# Interface replacements in a minibinder against a PqqD family protein

The target is a PqqD family protein from a candidate division KSB1 bacterium.

Target sequence: MFRRQRKFRREEVLAARPIQNPATSWEKDMNEEAVISIPRRDVWWVKLAAKIFSIPAERKLVLDRLGTEVWELCTGENTVKDLVEVFQKKHKLSPKQAETSMITYLNQMARRGLIGFLIKNNHDK

Starting binder sequence: QSSNTPISEQKKVIRIVVSGMLKEFPGNENARRYFESALEDLEKIDSKEDLKEMAEGVLQKSEFLAALQ

A model of the two together, with the target as the first chain:
């Protein structure tokens, strides 16, 4: 039952630097919301999977204003801690609410391939 | 549409994609860990909806890794 007895330490998660997927393109629409275009690679095994799973050649994802704010901060220069602090202050959340919400949201974006995380090794402290 | 494809055949397709990714990025330890973990998770999936979600994630990860090359 202890599926999370040891995972990444909190400090390791907070020090990671989210970065936008460089294969995407995006622009803001009339509502100040990001519209992200996610391409599909043009290789045979990707095409096979896309056919079987009905995945289009290009997907568009519209972020709401909150997601757009997070997305714009995923430059690779800001830590997760930095984003938590910005999010907490702007939305007047408790520290725990802000941290939990931000980490959950970033993980959702990462699972969708929208962002990755840059992690410094010990040599770059 | 692809909803008629059995789960076992859908799993075979995901294995083909993961194999292609592992061959495309042979020296990338982070990619290797990701895709090997995906293969382990794949064997536990028993719904077509979860398989489609995994396929979408794997394809998006491939796009991310290719753009970093």
């Amino acid at each position: 039952m202890f599926r999370r007895q040891r995972k990444f330490r909190r400090e390791e998660v907070l020090a990671a630097r989210p970065i936008q997927n460089p294969a995407t393109s995006w622009e803001k629409d009339m509502n100040e919301e990001a519209v992200i275009s996610i391409p599909r690679r043009d290789v045979w095994w990707v095409k096979l999977a896309a056919k079987i799973f009905s995945i289009p050649a290009e997907r568009k994802l519209v972020l709401d204003r909150l997601g757009t704010e997070v997305w714009e901060l995923c430059t690779g220069e800001n830590t997760v801690k930095d984003l938590v602090e910005v999010f907490q202050k702007k939305h007047k959340l408790s520290p725990k609410q802000a941290e939990t919400s931000m980490i959950t949201y970033l993980n959702q974006m990462a699972r969708r391939g929208l962002i990755g995380f840059l992690i410094k090794n010990n040599h770059d402290k | 549409q692809s909803s008629n494809t059995p789960i076992s055949e859908q799993k075979k397709v995901i294995r083909i994609v993961v194999s292609g990714m592992l061959k495309e990025f042979p020296g990338n330890e982070n990619a290797r860990r990701y895709f090997e973990s995906a293969l382990e998770d794949l064997e536990k999936i028993d719904s077509k909806e979860d398989l489609k979600e995994m396929a979408e994630g794997v394809l998006q990860k491939s796009e991310f890794l290719a753009a970093l090359q």

All structures and binding effects here are model predictions, which experiments might not reproduce.

## 1. Positions 14 and 52

The first mutant changes binder isoleucine 14 to valine and lysine 52 to phenylalanine. Both original residues touch target Phe53, and Lys52 hydrogen-bonds to its backbone. According to the model, the pair decreases binding, so the starting design remains the baseline. No reliable pose emerges, although a phenylalanine side chain could not supply that hydrogen bond.

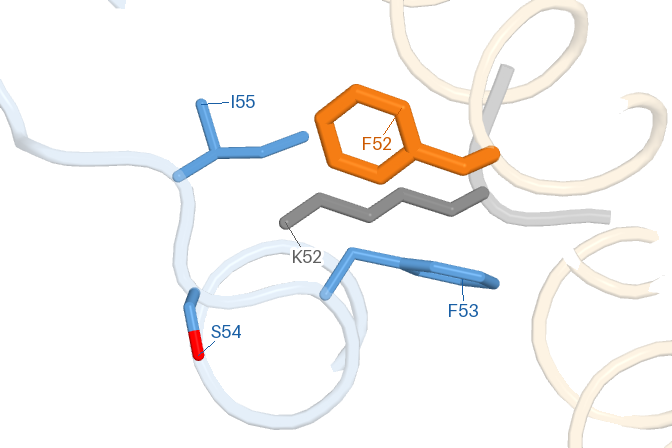
Lysine 52 to phenylalanine, with the old side chain gray, the new one orange, and target Phe53, Ser54 and Ile55 blue. In every panel, a dashed line is a polar contact in that particular model; a bond that most other predictions lack is treated as absent in the text.

## 2. Position 64

Changing phenylalanine 64 to lysine removes a ring lying against target Asn21, Pro22, Ile115 and Gly116. Predicted binding is judged about equivalent, and the baseline stands. Lys64 finds no stable partner, but the binder shifts and its Glu63 gains salt bridges to target Arg40 and Arg59, perhaps compensating.

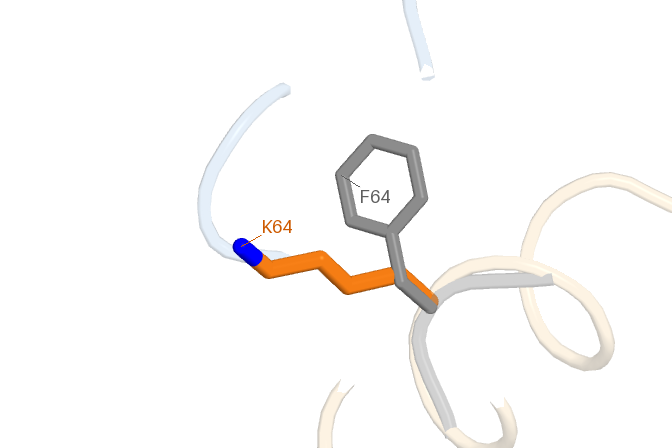
Phenylalanine 64 to lysine, with the old binder superimposed on the new pose.

## 3. Positions 55 and 67

This mutant changes alanine 55 to glycine, beside target Phe53, and alanine 67 to leucine, against target Pro22 and Ala23. Computed binding goes down, and neither is kept. The pose is too uncertain to interpret, though glycine generally destabilizes helices.

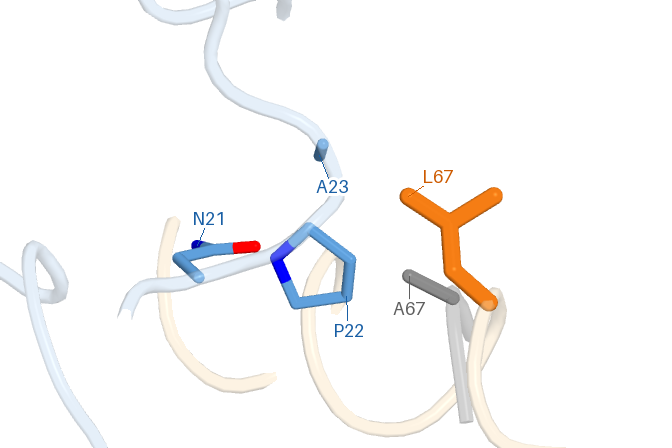
Alanine 67 to leucine, with target Asn21, Pro22 and Ala23.

## 4. Position 20

Changing glycine 20 to asparagine adds a side chain where the binder only grazes target Trp45. The model predicts increased binding, and this mutant becomes the baseline. Asn20 rests against Trp45, probably covering ring surface that glycine cannot reach.

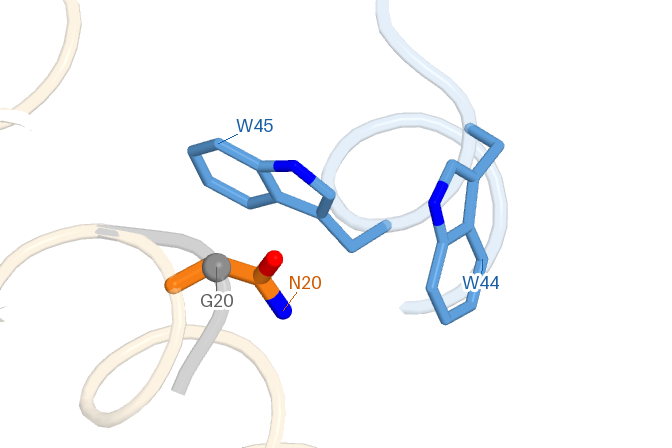
Glycine 20 to asparagine, with target Trp44 and Trp45.

## 5. Position 63

Changing glutamate 63 to aspartate shortens a side chain touching target Pro39, Arg40 and Arg41. Modelled binding is comparable to that of the baseline, which is retained. Asp63 loses Pro39 but hydrogen-bonds to the Arg41 backbone, apparently an even trade.

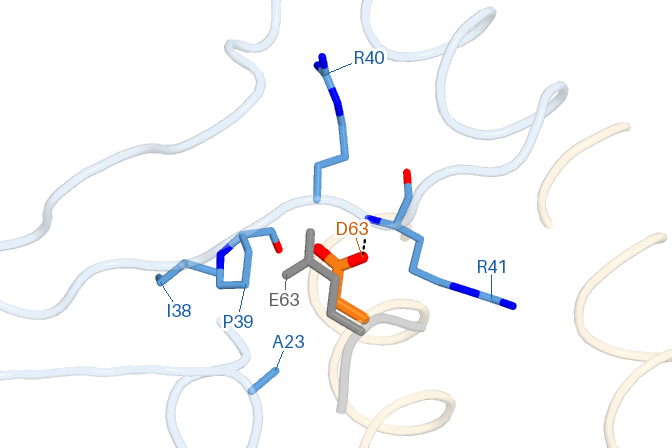
Glutamate 63 to aspartate, with target Pro39, Arg40 and Arg41.

## 6. Positions 62 and 66

The replacements are serine 62 to tryptophan and alanine 66 to glutamate. Both original residues meet target Arg41, the serine through a hydrogen bond. Predicted binding stays roughly level, and neither is adopted. Trp62 reaches target Arg41, Trp45 and Val46, while Glu66 pairs with Arg41. The shifted pose loses contacts with target Ala49 and Arg112, possibly cancelling these gains.

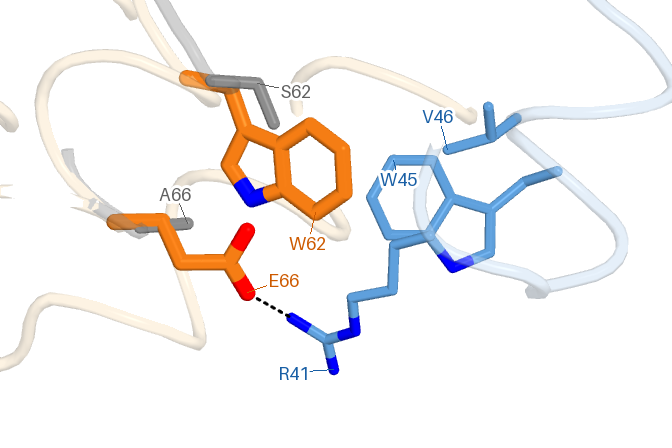
Serine 62 to tryptophan and alanine 66 to glutamate near target Arg41, Trp45 and Val46, with the old binder superimposed on the new pose.

## 7. Positions 55 and 57

This mutant changes alanine 55 to isoleucine and glycine 57 to glutamate. The alanine touches target Phe53, while the glycine skims target Arg111. According to the model, binding increases, and both are carried forward. In a shifted pose, binder Ile55 contacts target Ala49 and Phe53, and Glu57 forms a salt bridge with target Arg3. Fuller packing, charge pairing and a steadier helix could each contribute.

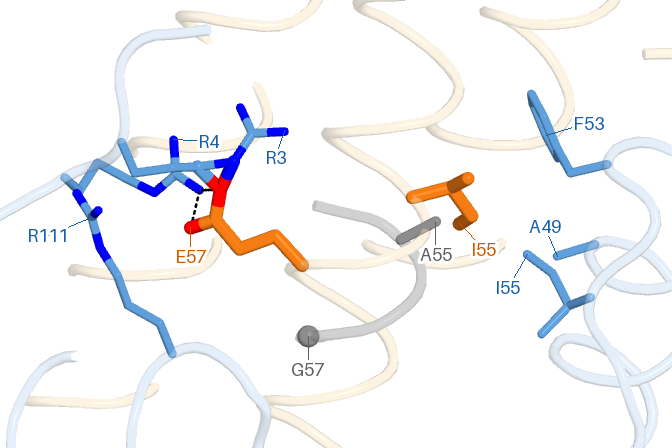
Alanine 55 to isoleucine and glycine 57 to glutamate, with target Arg3, Ala49, Phe53 and Arg111.

## 8. Positions 17 and 66

Next come valine 17 to tyrosine, against target Trp45, and alanine 66 to glutamate, against target Arg41. Predicted binding is judged far worse than the baseline's, and both are discarded. Tyr17 additionally reaches target Val46, and Glu66 pairs with Arg41. Since mutant 6 tolerates Glu66, the bulky tyrosine is the likelier cause, although the backgrounds differ.

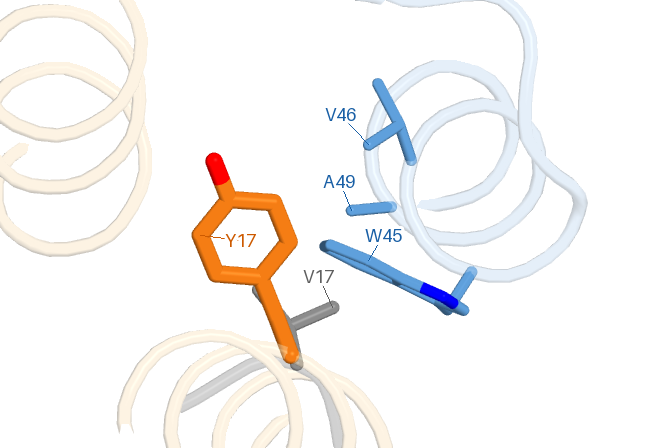
Valine 17 to tyrosine, with target Trp45, Val46 and Ala49.

## 9. Positions 54 and 68

Changing methionine 54 to leucine and leucine 68 to methionine alters residues that currently lack persistent target contacts. Computed binding goes up, giving a new baseline. Leu54 brushes target Arg4, Met68 and binder Phe64 gain contact with target Pro22, and binder Ala67 meets target Ala23. Better seating of the helix end may explain the gain.

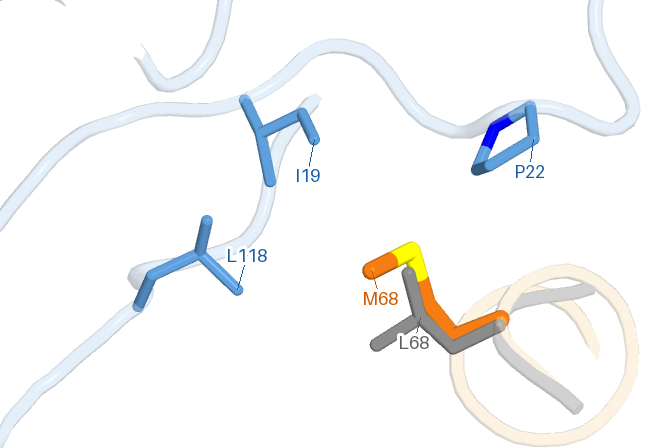
Leucine 68 to methionine, with target Ile19, Pro22 and Leu118.

## 10. Positions 24 and 34

The replacements are glutamate 24 to asparagine and tyrosine 34 to phenylalanine. The glutamate forms a salt bridge with target Arg41, and the tyrosine lies against target Arg4. The model predicts greatly decreased binding, so the baseline stands. Phe34 retains its contact, whereas Asn24 only grazes target Arg41 and Trp45. The lost salt bridge is the likelier cause, though it is not tested alone.

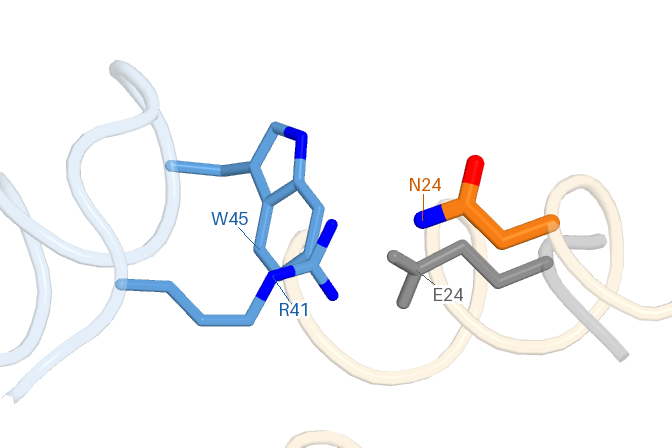
Glutamate 24 to asparagine, with target Arg41 and Trp45.

## 11. Positions 13 and 62

This mutant changes valine 13 to tyrosine and serine 62 to glutamine. The valine sits among target Leu48, Ala49, Ile52 and Phe53, and the serine hydrogen-bonds to target Arg41. Against the baseline, modelled binding is far worse, and neither is kept. Tyr13 loses Ala49 and Phe53, suggesting that the ring fits poorly. Gln62 touches target Arg41 and Trp45 but lacks the hydrogen bond.

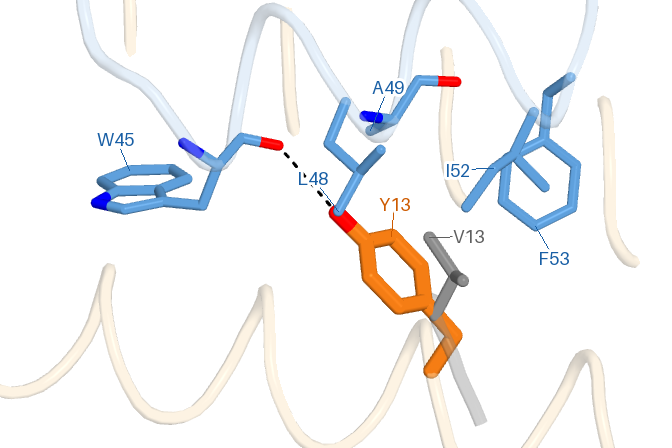
Valine 13 to tyrosine, with target Leu48, Ala49, Ile52 and Phe53.

## 12. Positions 60 and 63

Here the replacements are glutamine 60 to alanine and glutamate 63 to alanine. Both original residues meet target Arg59, the glutamate through a salt bridge while also touching target Arg41. Predicted binding rises, and both enter the baseline. Ala60 skims target Ala110 through Gly113, Ala63 retains Arg41, and binder Ile55 gains contact with target Ile55. Small, helix-favoring side chains may ease the fit enough to outweigh the lost bridge.

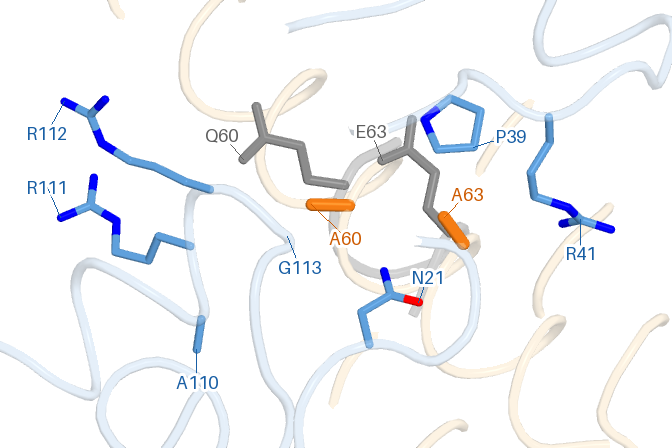
Glutamine 60 to alanine and glutamate 63 to alanine, with target Arg41 and Ala110 through Gly113.

## 13. Positions 61 and 68

This mutant changes lysine 61 to leucine and methionine 68 to tyrosine. The lysine scarcely reaches target Met1, and the methionine rests on target Pro22. According to the model, binding decreases, and both are dropped. Leu61 contacts Met1, and Tyr68 spans target Ile19, Pro22 and Leu118. These added contacts do not explain the decline.

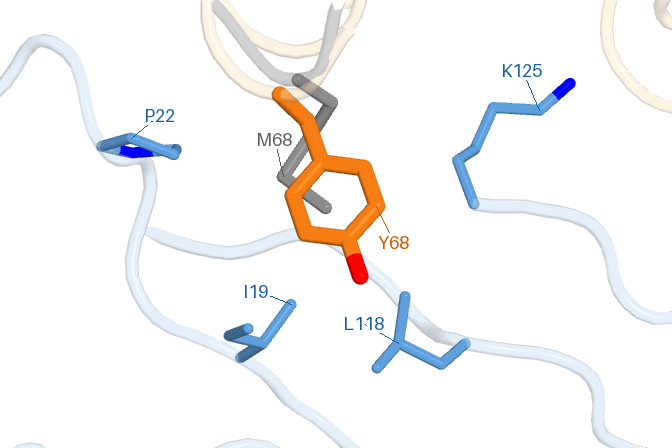
Methionine 68 to tyrosine, with target Ile19, Pro22 and Leu118.

## 14. Positions 67 and 68

Next are alanine 67 to leucine and methionine 68 to glutamate. Both original residues touch target Pro22, and the alanine also meets target Ala23. Predicted binding is judged far worse, leaving the baseline in place. Leu67 trades Ala23 for target Ile19, and Glu68 has no lasting contact. Charge may suit this nonpolar patch poorly, and Leu67, shared with mutant 3, may be too large.

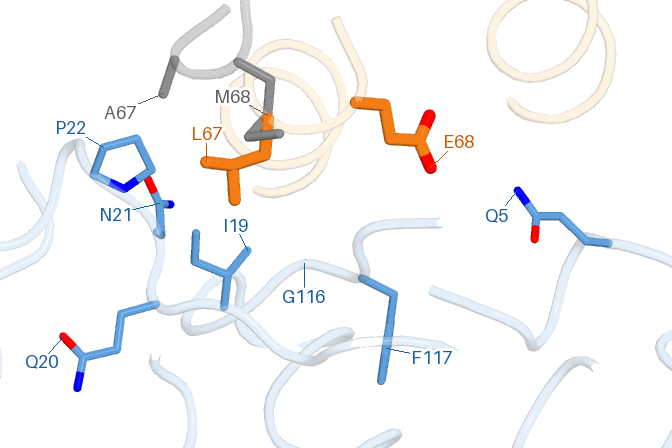
Alanine 67 to leucine and methionine 68 to glutamate near target Ile19, Asn21 and Pro22, with the old binder superimposed on the new pose.

## 15. Positions 20 and 41

This mutant reverts asparagine 20 to glycine and changes aspartate 41 to glutamate. The asparagine lies on target Trp45, and the aspartate forms a salt bridge with target Arg4. Computed binding falls, and neither replacement is retained. Both interactions disappear, with Glu41 only brushing target Arg3 and Arg4. Mutant 4 suggests that losing Asn20 accounts for at least part of the cost.

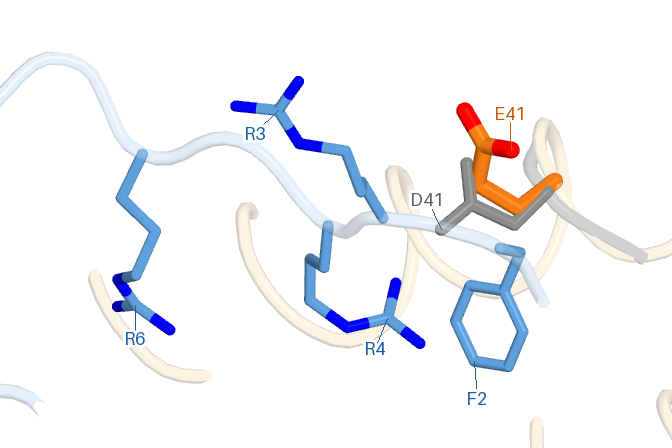
Aspartate 41 to glutamate, with target Phe2, Arg3, Arg4 and Arg6.

## 16. Positions 2 and 38

The replacements are serine 2 to leucine, in a loop grazing target Ile52 and Ser54, and alanine 38 to serine, against target Arg4. The model leaves binding essentially unaffected, and the baseline is kept. Both new residues touch the target only lightly, suggesting that these positions are peripheral.

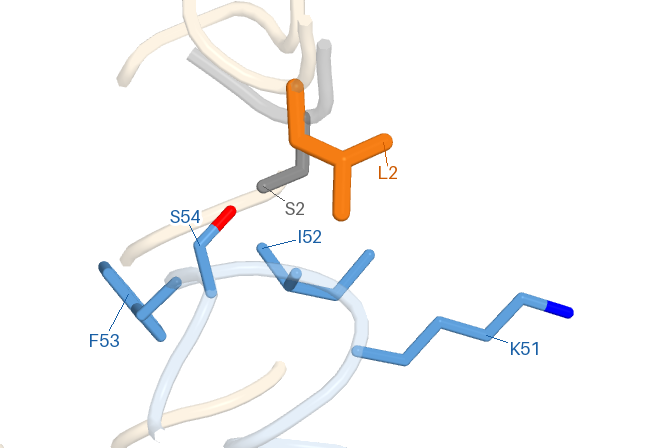
Serine 2 to leucine, with target Lys51, Ile52 and Ser54.

## 17. Positions 13 and 68

This mutant changes valine 13 to leucine, among target Leu48, Ala49 and Ile52, and methionine 68 to isoleucine, against target Pro22. Predicted binding is judged worse than the baseline's, and neither is adopted. Leu13 adds target Phe53 and Ile68 retains Pro22, but binder Ile16 loses target Trp44. The longer leucine may disturb neighboring packing, although either replacement could be responsible.

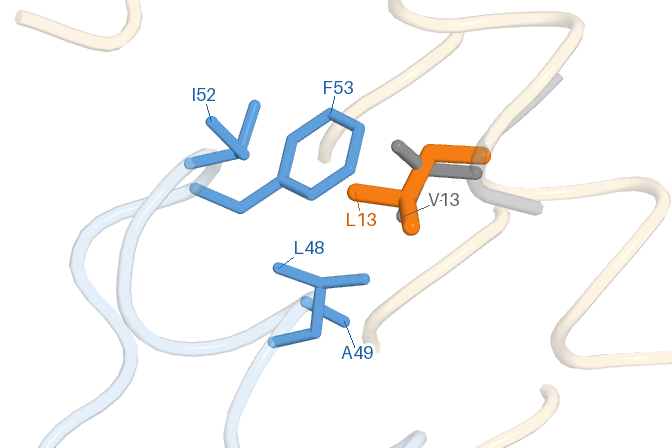
Valine 13 to leucine, with target Leu48, Ala49, Ile52 and Phe53.

## The resulting design and the target's preferences

Mutant 12 is the best design, with a confidently modelled interface and far better predicted binding than the start. Its replacements are Asn20, Leu54, Ile55, Glu57, Ala60, Ala63 and Met68.

Final binder sequence: QSSNTPISEQKKVIRIVVSNMLKEFPGNENARRYFESALEDLEKIDSKEDLKELIEEVLAKSAFLAAMQ

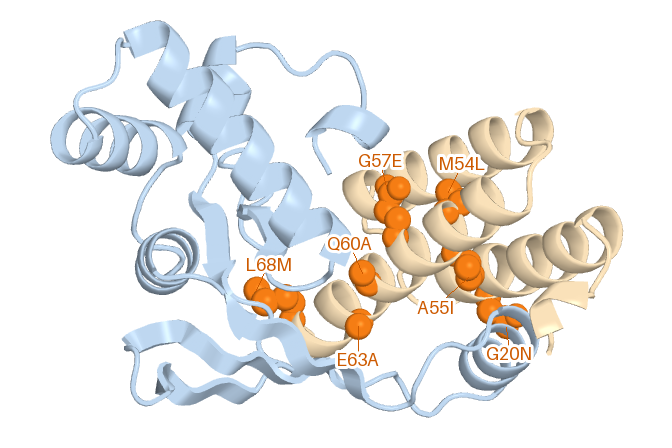
The final complex, with the target pale blue, the binder pale orange and the replaced side chains as orange spheres.

The predictions favor aliphatic side chains against the target's hydrophobic stretch from Trp44 to Ile55, notably binder Val13, Val17 and Ile55. Binder Asn20, on target Trp45, provides the only gain isolated to one replacement. Acidic residues suit the target's arginines: in the final model, binder Glu24 pairs with Arg41, Asp41 and Glu57 with Arg4, and Glu53 with Arg111. Yet alanines at binder positions 60 and 63 are together preferred even at the cost of a salt bridge. Near target Pro22, the model favors binder Ala67 and Met68.

On the less direct evidence of paired replacements, the predictions argue against larger residues at binder positions 13, 17 and 67, glycine at 55, loss of the charge at 24, and tyrosine, glutamate or isoleucine at 68.